# Review of nanobody mutants against the copper chaperone PCu(A)C

The binder covered a surface of PCu(A)C from Arenimonas made of β-strands and their adjoining loops, with hydrophobic side chains beside exposed arginines. The target sequence may represent one domain of the protein.

Target: MLAGYALLRNRCATPQSVRSVASQDFAATTMHETLVENGVSRMREVAAVTIPAGGIATFQPGGRHLMLMRPKRALHTGDRVVLRFKLVDGREVRADFVIREQAPK

Starting nanobody (VHH): QVQLVESGGGLVQAGGSLRLSCAASGFTFSNAIVGWYRQAPGKEREFVAAIDLSDGSTYYADSVKGRFTISRDNAKNTVYLQMNSLKPEDTAVYYCAVYRYTPYGLILSGGYWGQGTQVTVSS

Folding the sequences together gives this model.
């Protein structure tokens, strides 16, 4: 299981929402957020991430992140994977990701 | 090969100012977004500010709007975060990250992160 981090930039005049993420290199990919309940951190899957018109949304350590599960091949630092982000309006956007060591907390 | 170094942190009184720097080496800032994030002890890392180096657009978290300004100096390959009117709740380790545009436009790949610089605002 890998965590994916990104910054999403929306250059459009209308809000854009990502409803799902997929990759040919992983059997499952989901978007999650961290919740704190009674002092305990939990991850919860989110159905969509909205990027304001002309704005950004981020995935970062300790916050919202991508969960990349059950790799279909061995992955090493420096390997490239492609993620496909499906928008609520049906468009699909591809992004290249590089496998890296996780940033320190 | 790509390295980001944050600097400019320190101890400051409430109401004071600091300027943080994020200097890049092994990478020339272009067609990228540089972001500042912060993490207080026991809390999640949160977004602070970003600048899109392709068109100069800037973005700020609501909690810092009007107090913090992100800017760049292309000659020094450096991005700055000017923090004014600092409050004790601004106390955190501040990280910069750089995200390159993908060939597909809307979504950037995972970023390069620095090691962070401590900012402490005393009341």
């Amino acid at each position: 299981m890998l965590a994916g981090y990104a910054l999403l930039r929306n250059r459009c005049a209308t809000p854009q929402s990502v409803r799902s993420v997929a990759s040919q290199d992983f059997a499952a990919t989901t978007m999650h957020e961290t919740l704190v309940e009674n002092g305990v951190s939990r991850m919860r899957e989110v159905a969509a991430v909205t990027i304001p018109a002309g704005g950004i949304a981020t995935f970062q350590p300790g916050g919202r992140h991508l969960m990349l599960m059950r790799p279909k091949r061995a992955l090493h630092t420096g390997d490239r994977v492609v993620l496909r982000f499906k928008l609520v309006d049906g468009r699909e956007v591809r992004a290249d990701f590089v496998i890296r060591e996780q940033a320190p907390k | 090969q790509v390295q980001l170094v944050e600097s400019g942190g320190g101890l400051v009184q409430a109401g004071g100012s600091l300027r943080l720097s994020c200097a890049a080496s092994g990478f020339t800032f272009s067609n990228a977004i540089v972001g500042w994030y912060r993490q207080a002890p026991g809390k999640e890392r949160e977004f602070v500010a970003a600048i899109d180096l392709s068109d100069g657009s800037t973005y700020y978290a609501d909690s810092v709007k009007g107090r913090f300004t992100i800017s760049r100096d292309n000659a020094k390959n450096t991005v700055y975060l000017q923090m004014n009117s600092l409050k004790p709740e601004d106390t955190a380790v501040y990280y910069c990250a750089v995200y390159r545009y993908t060939p597909y436009g809307l979504i950037l790949s995972g970023g390069y992160w620095g090691q962070g610089t401590q900012v402490t605002v005393s009341s």

All structures and binding effects described here were predicted by computer, and none was measured. Numbering is sequential along each chain and follows no antibody scheme.

In the starting model, the binder's CDR3 ran alongside target Tyr5 to Arg9 through backbone hydrogen bonds, CDR2 faced target Arg9 and Arg11, and the framework rested on target Ile56 to Gly62. Each mutant was made from and compared with the reference, the best design up to that point. Mutated residues are always the binder's.

(1) Tyr104→Asn in CDR3 left predicted binding about the same. The tyrosine had lain against target Arg94, whereas the asparagine found no lasting partner, suggesting that the ring contributed little here. The starting design remained the reference.

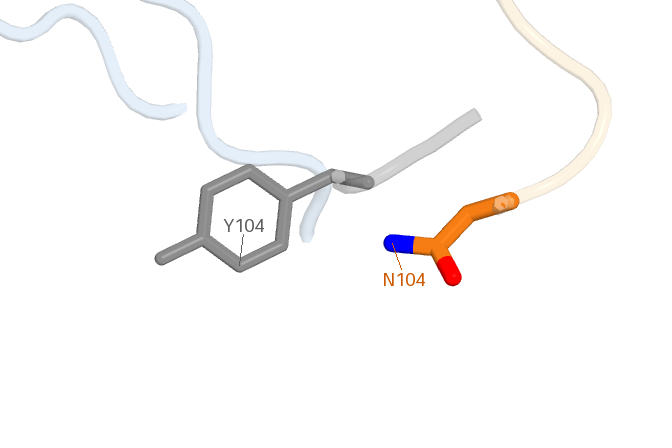
Tyr104→Asn, with the old binder overlaid on the new pose and no target residue near enough to draw; close-ups show old side chains gray, new ones orange and target residues blue. Throughout, dashed lines are the polar contacts of just the one model drawn; some don't hold up in repeat predictions, and the text doesn't count them.

(2) With Gly105→Asp, Leu106→Met, Ile107→Val and Ser109→Gly in CDR3, predicted binding improved. Asp105 formed a salt bridge with target Arg11 where glycine had no steady contact. Met106 kept the backbone hydrogen bond to target Arg9 and the packing against Leu87 and Val93. Val107 stayed among target Leu8, Phe85 and Ala95, exchanging Val93 for Phe97, while position 109 remained marginal. Binder Tyr59 lost its hold on target Arg9. The added charge pairing may have helped, but no mutation was isolated. All four entered the reference.

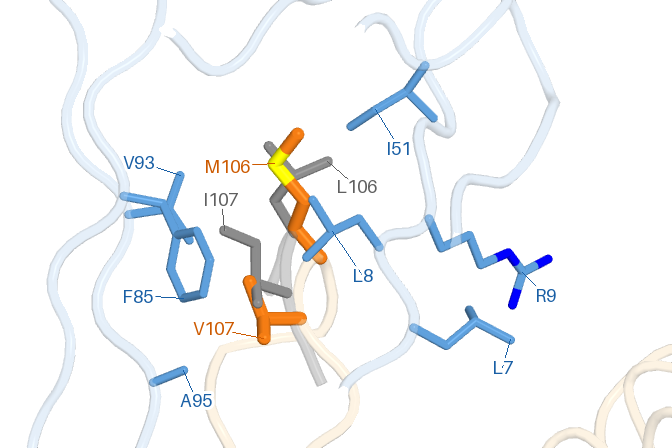
Ile107→Val and Leu106→Met near target Leu8, Arg9, Phe85, Val93 and Ala95.

(3) Ser54→Tyr and Asp55→Ser in CDR2, with Gly109→Ser in CDR3, greatly weakened the modelled interaction. No reliable complex emerged. Neither CDR2 residue had a steady contact in the reference, and Gly109 only grazed target Tyr5 and Ala6, so the contacts did not explain the loss.

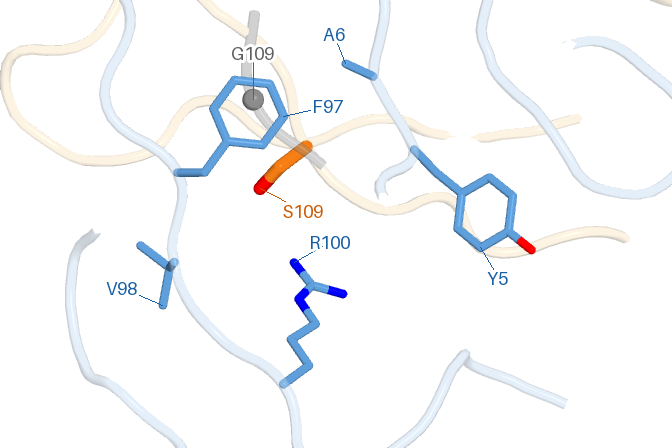
Gly109→Ser near target Tyr5, Ala6 and Phe97.

(4) Asp52→Glu and Ser57→Asn in CDR2, with Tyr101→Trp in CDR3, reduced predicted binding sharply. The binder's placement became uncertain. Asp52 had formed a salt bridge and Tyr101 a hydrogen bond with target Arg9, while Ser57 had no steady partner. Glutamate keeps the charge but reaches farther, and tryptophan lacks the hydroxyl, so the geometry around that arginine may have suffered.

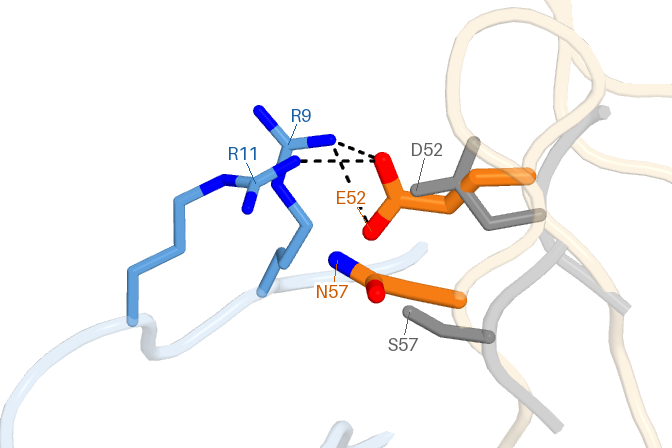
Asp52→Glu and Ser57→Asn beside target Arg9 and Arg11.

(5) Gly111→Pro in CDR3 was predicted to strengthen binding. Proline kept the backbone hydrogen bond to target Arg100 and added packing against Tyr5. Binder Asp52, Ser54 and Asp55 gained polar contacts with target Arg11, although the framework lost some around Thr58, Gln60 and Gly62. Proline suits an aromatic neighbour and restricts the backbone, which may have steadied the loop. This mutant became the reference.

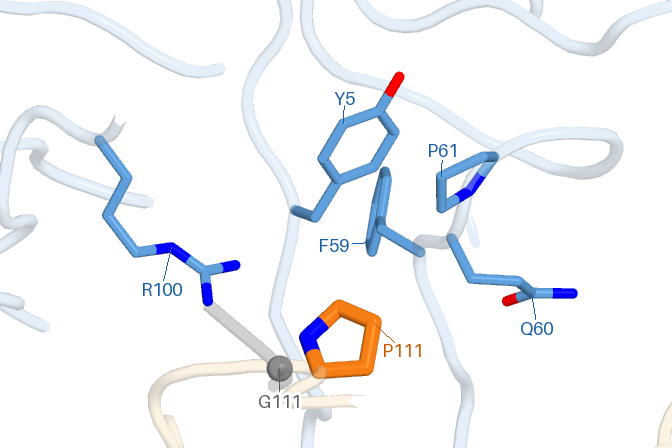
Gly111→Pro near target Tyr5, Pro61 and Arg100.

(6) Predicted binding fell steeply with Asp55→Pro, Ser57→Ile, Tyr99→Trp and Val107→Arg. The mutant could not be placed reliably. Asp55 had paired with target Arg9 and Arg11, Ser57 had hydrogen-bonded to Arg9, and Tyr99 had covered Ala6 and Leu7. Val107 had occupied the hydrophobic patch of target Leu8, Phe85, Ala95 and Phe97. Putting a charge there while stripping polar groups from CDR2 was probably costly.

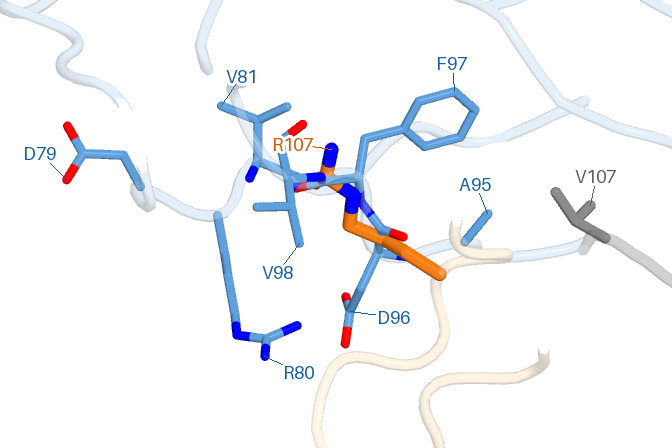
Val107→Arg overlaid on the earlier pose, near target Val81, Ala95 and Phe97.

(7) Tyr104→Val, Leu108→Tyr and Pro111→Arg in CDR3 made the modelled interaction much weaker. No dependable pose was found. Tyr104 had contacted target Arg94 and Asp96, Leu108 had paired with and packed against Leu7, and Pro111 had touched Tyr5 and Arg100. An arginine so near target Arg100 might be repelled, though the three changes could not be separated.

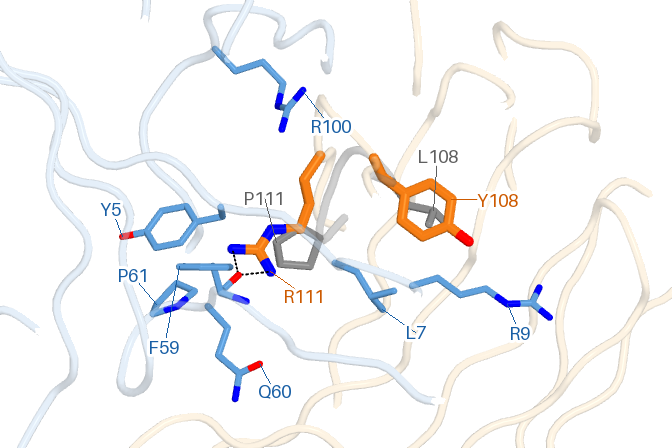
Leu108→Tyr and Pro111→Arg near target Tyr5, Leu7, Arg9 and Arg100.

(8) Combining Tyr99→Phe, Tyr104→Phe, Met106→Leu and Val107→Ile greatly reduced predicted binding. The complex was left undefined. The tyrosines, which had contacted target Ala6 and Leu7 and target Arg94 and Asp96 respectively, lost their hydroxyls. Positions 106 and 107, on the hydrophobic patch, merely reverted to their starting residues. The old contacts did not account for so large an effect from such conservative changes.

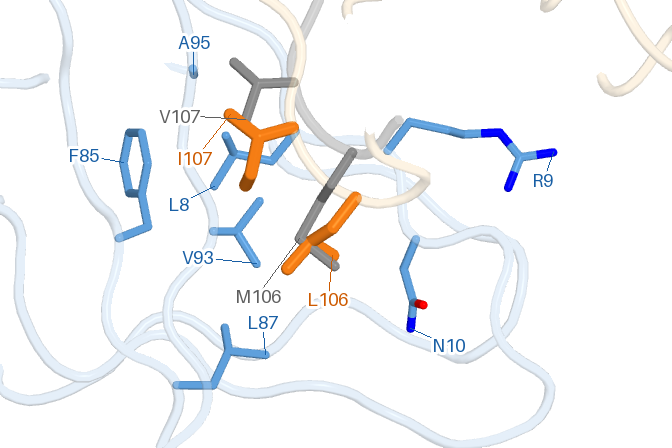
Met106→Leu and Val107→Ile near target Leu8, Phe85, Leu87 and Val93.

(9) Tyr59→Ser, Val107→Ile and Gly110→Ile were predicted to weaken binding severely. The model settled on no clear arrangement. In CDR2, Tyr59 had hydrogen-bonded to target Arg9 and the Gly54 backbone while covering Gly55 and Ile56, a span serine cannot match. Gly110 had skimmed target Tyr5, Ala6 and Arg100, where a branched side chain might not fit, and Ile107 added bulk at the patch.

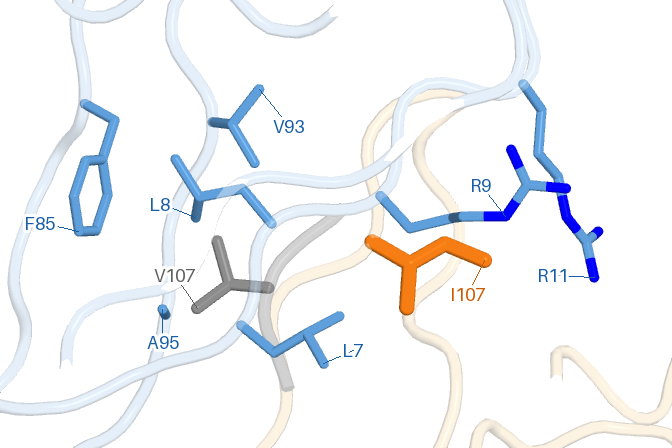
Val107→Ile near target Leu8, Phe85, Val93 and Ala95.

(10) Leu108→Phe in CDR3 reduced predicted binding. Phenylalanine kept the backbone bond and packing with target Leu7 and also reached Arg9. Binder Asp105 gained a salt bridge to target Arg11, but Tyr101 lost its hydrogen bond to that arginine, and Tyr59 lost its bond to target Gly54. The ring seemed to fit locally while rearranging the polar contacts nearby. It was not kept at this stage.

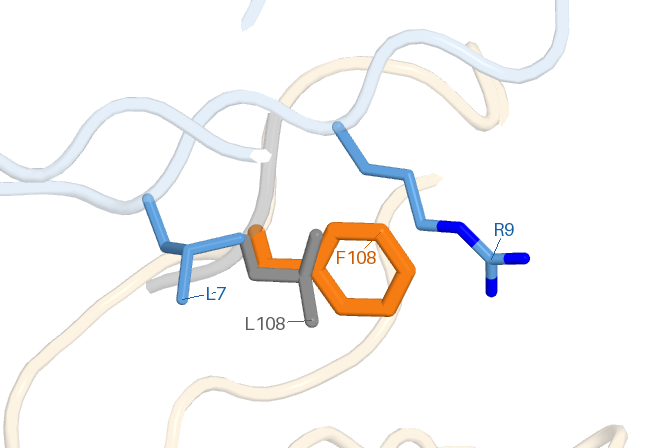
Leu108→Phe beside target Leu7 and Arg9.

(11) The modelled interaction became far weaker with Thr102→Gly, Met106→Leu and Val107→Ile. Position 102 had no steady contact before or after. Leu106 kept its predecessor's contacts and added target Asn10, Ile107 exchanged target Phe97 for Val93, and binder Asp55 lost its salt bridge to target Arg11. These modest shifts hardly explained the drop, although glycine may have loosened CDR3.

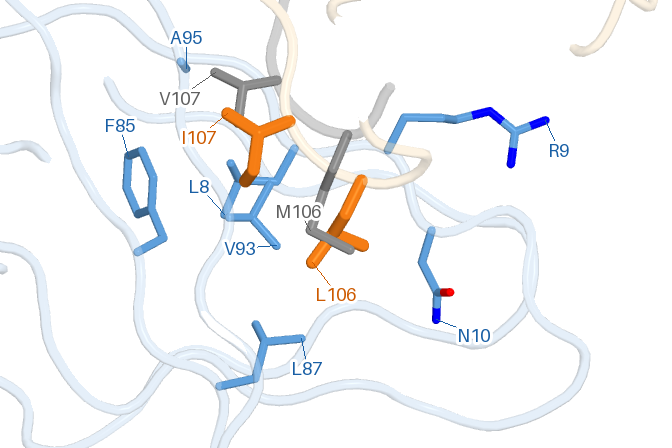
Val107→Ile and Met106→Leu near target Leu8, Asn10, Phe85 and Val93.

(12) Asp52→Asn, Asp55→Pro, Tyr59→Lys and Tyr112→Leu cut predicted binding heavily. No trustworthy pose remained. Both aspartates had paired with target Arg9 and Arg11, and Tyr59 had bonded to Arg9, so CDR2 now offered a positive charge to a positive surface, a likely mismatch. The ring of Tyr112, which had rested on target Arg100, was also removed.

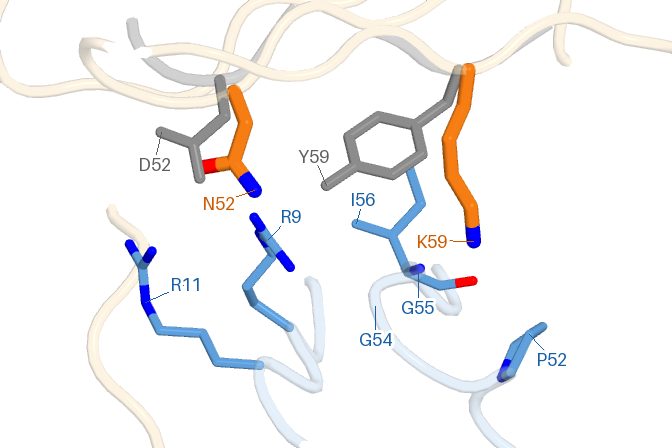
Tyr59→Lys and Asp52→Asn overlaid on the earlier pose, near target Arg9, Arg11 and Ile56.

(13) For Tyr59→Ser, Tyr99→Phe and Leu108→Glu, predicted binding was much reduced. The binder's position was unresolved. The mutant gave up the ring that had covered target Gly55 and Ile56 and changed both side chains packing on target Leu7. Glutamate was probably a poor partner for that leucine, despite the arginine nearby.

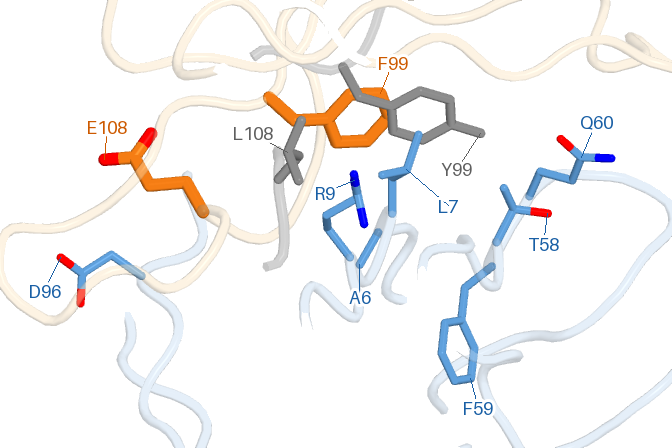
Tyr99→Phe and Leu108→Glu near target Ala6, Leu7 and Arg9.

(14) Tyr99→Ile, Tyr104→Leu and Tyr112→Ile in CDR3 weakened the modelled interaction greatly. No convincing complex formed. The tyrosines had lain against target Ala6 and Leu7, Arg94 and Asp96, and Arg100, respectively. Aliphatic side chains lack their flat faces and hydroxyls, which may have mattered, though mutant 1 had tolerated losing the ring at 104.

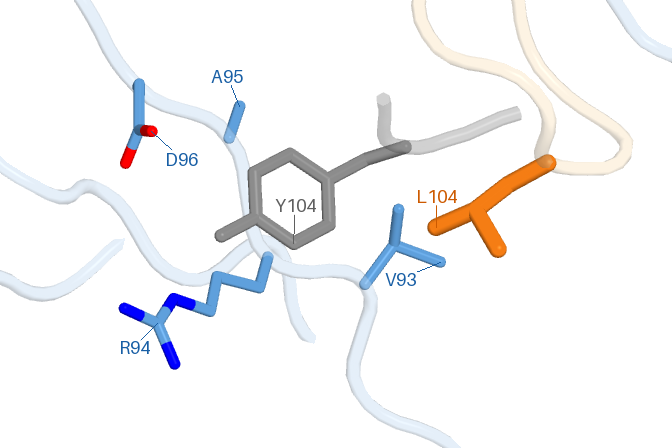
Tyr104→Leu overlaid on the earlier pose, near target Val93 to Asp96.

(15) Arg100→Thr, Tyr104→Asn and Leu108→Phe in CDR3 improved predicted binding. Binder position 100 had no steady contact in either form. Asn104 touched target Val93 and bonded to the Arg94 backbone, replacing tyrosine's contacts with Arg94 and Asp96. Phe108 again spanned target Leu7 and Arg9. Binder Asp105 gained a salt bridge to Arg9 as Asp55, Ser57 and Tyr59 lost their bonds to it. On earlier references, Asn104 alone had been neutral and Phe108 alone unfavorable, so the gain may have come from the combination or from removing a positive charge. All three were carried forward.

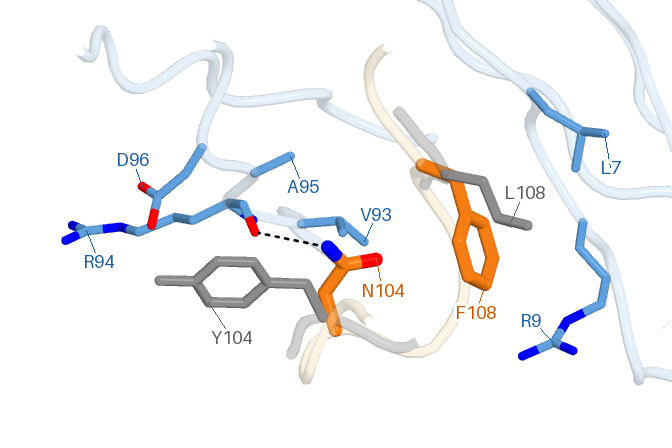
Leu108→Phe and Tyr104→Asn near target Leu7, Arg9, Val93 and Arg94.

(16) Asp52→Thr, Asp55→Ile and Asn104→Gly were predicted to weaken binding drastically. The pose became unreliable. Asp52 had bridged target Arg9 and Arg11, Asp55 had paired with Arg11, and Asn104 had held the Arg94 backbone. Removing both acids plausibly left the arginines short of partners.

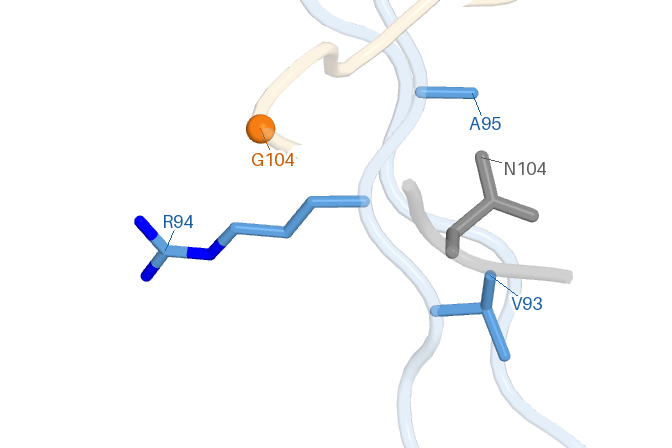
Asn104→Gly overlaid on the earlier pose, near target Val93, Arg94 and Ala95.

(17) With Asp52→Val, Tyr59→Ala and Tyr112→Arg, the modelled interaction was far weaker. The binder could not be located with confidence. Valine could not replace the salt bridges to target Arg9 and Arg11, and alanine offered little cover for Gly55 and Ile56. Arg112 also put a like charge where tyrosine had met target Arg100. Any of these could have contributed.

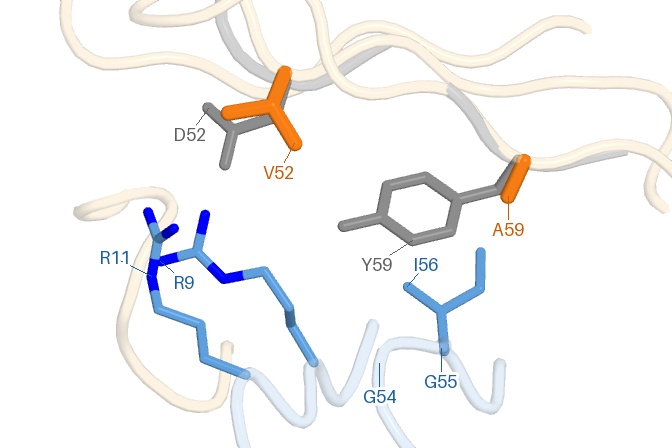
Tyr59→Ala and Asp52→Val overlaid on the earlier pose, near target Arg9, Arg11 and Ile56.

(18) Phe29→Ser in CDR1 left predicted binding essentially unchanged. Neither side chain made a steady contact with the target, consistent with a position outside the interface. The mutation was not kept.

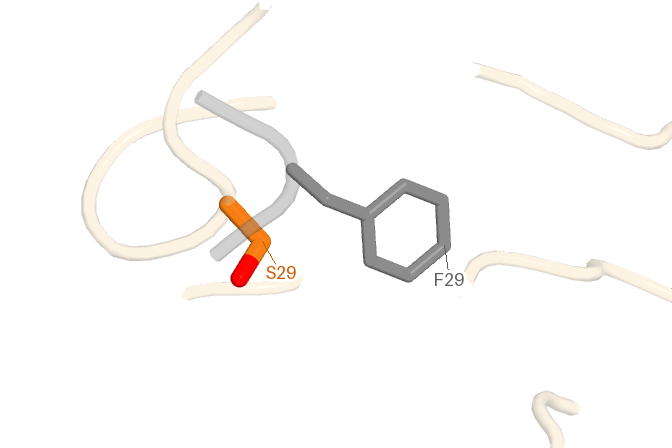
Phe29→Ser, with no target residue close enough to be drawn.

The best design was mutant 15, which also carried the mutations of mutants 2 and 5. All its changes lay in CDR3, its interface was modelled with confidence, and its predicted binding was far better than that of the start.

Final nanobody: QVQLVESGGGLVQAGGSLRLSCAASGFTFSNAIVGWYRQAPGKEREFVAAIDLSDGSTYYADSVKGRFTISRDNAKNTVYLQMNSLKPEDTAVYYCAVYTYTPNDMVFGGPYWGQGTQVTVSS

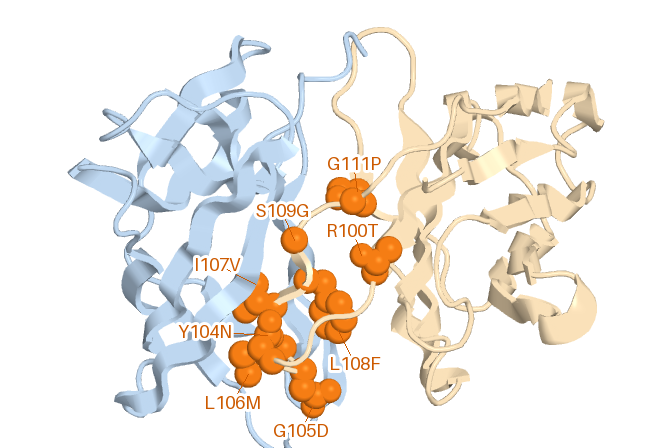
The final complex, with the target pale blue, the binder pale orange and side chains that differ from the start as orange spheres.

The predictions favored a CDR3 whose backbone paired with target Arg9, Leu7 and Tyr5 through binder positions 106, 108 and 110. Hydrophobic Met106 and compact Val107 covered the patch of target Leu8, Phe85, Leu87, Val93, Ala95 and Phe97. Proline at 111, near target Tyr5 and Arg100, was the only mutation to improve predicted binding by itself. Phenylalanine at 108 was favored only alongside Thr100 and Asn104, and position 104 did not need a ring.

Around target Arg9 and Arg11, the predictions favored short acidic side chains, supplied by binder Asp52, Asp55 and Asp105. They also favored keeping binder Tyr59 over target Gly55 and Ile56, Tyr99 over Ala6 and Leu7, and Tyr112 against Arg100. They disfavored mutants that removed those tyrosines or the CDR2 aspartates, placed positive charge near the target's arginines, put a charge at 107 or 108, or restored isoleucine at 107. Each of those changes came with others, so they mark risks whose individual costs remain unknown.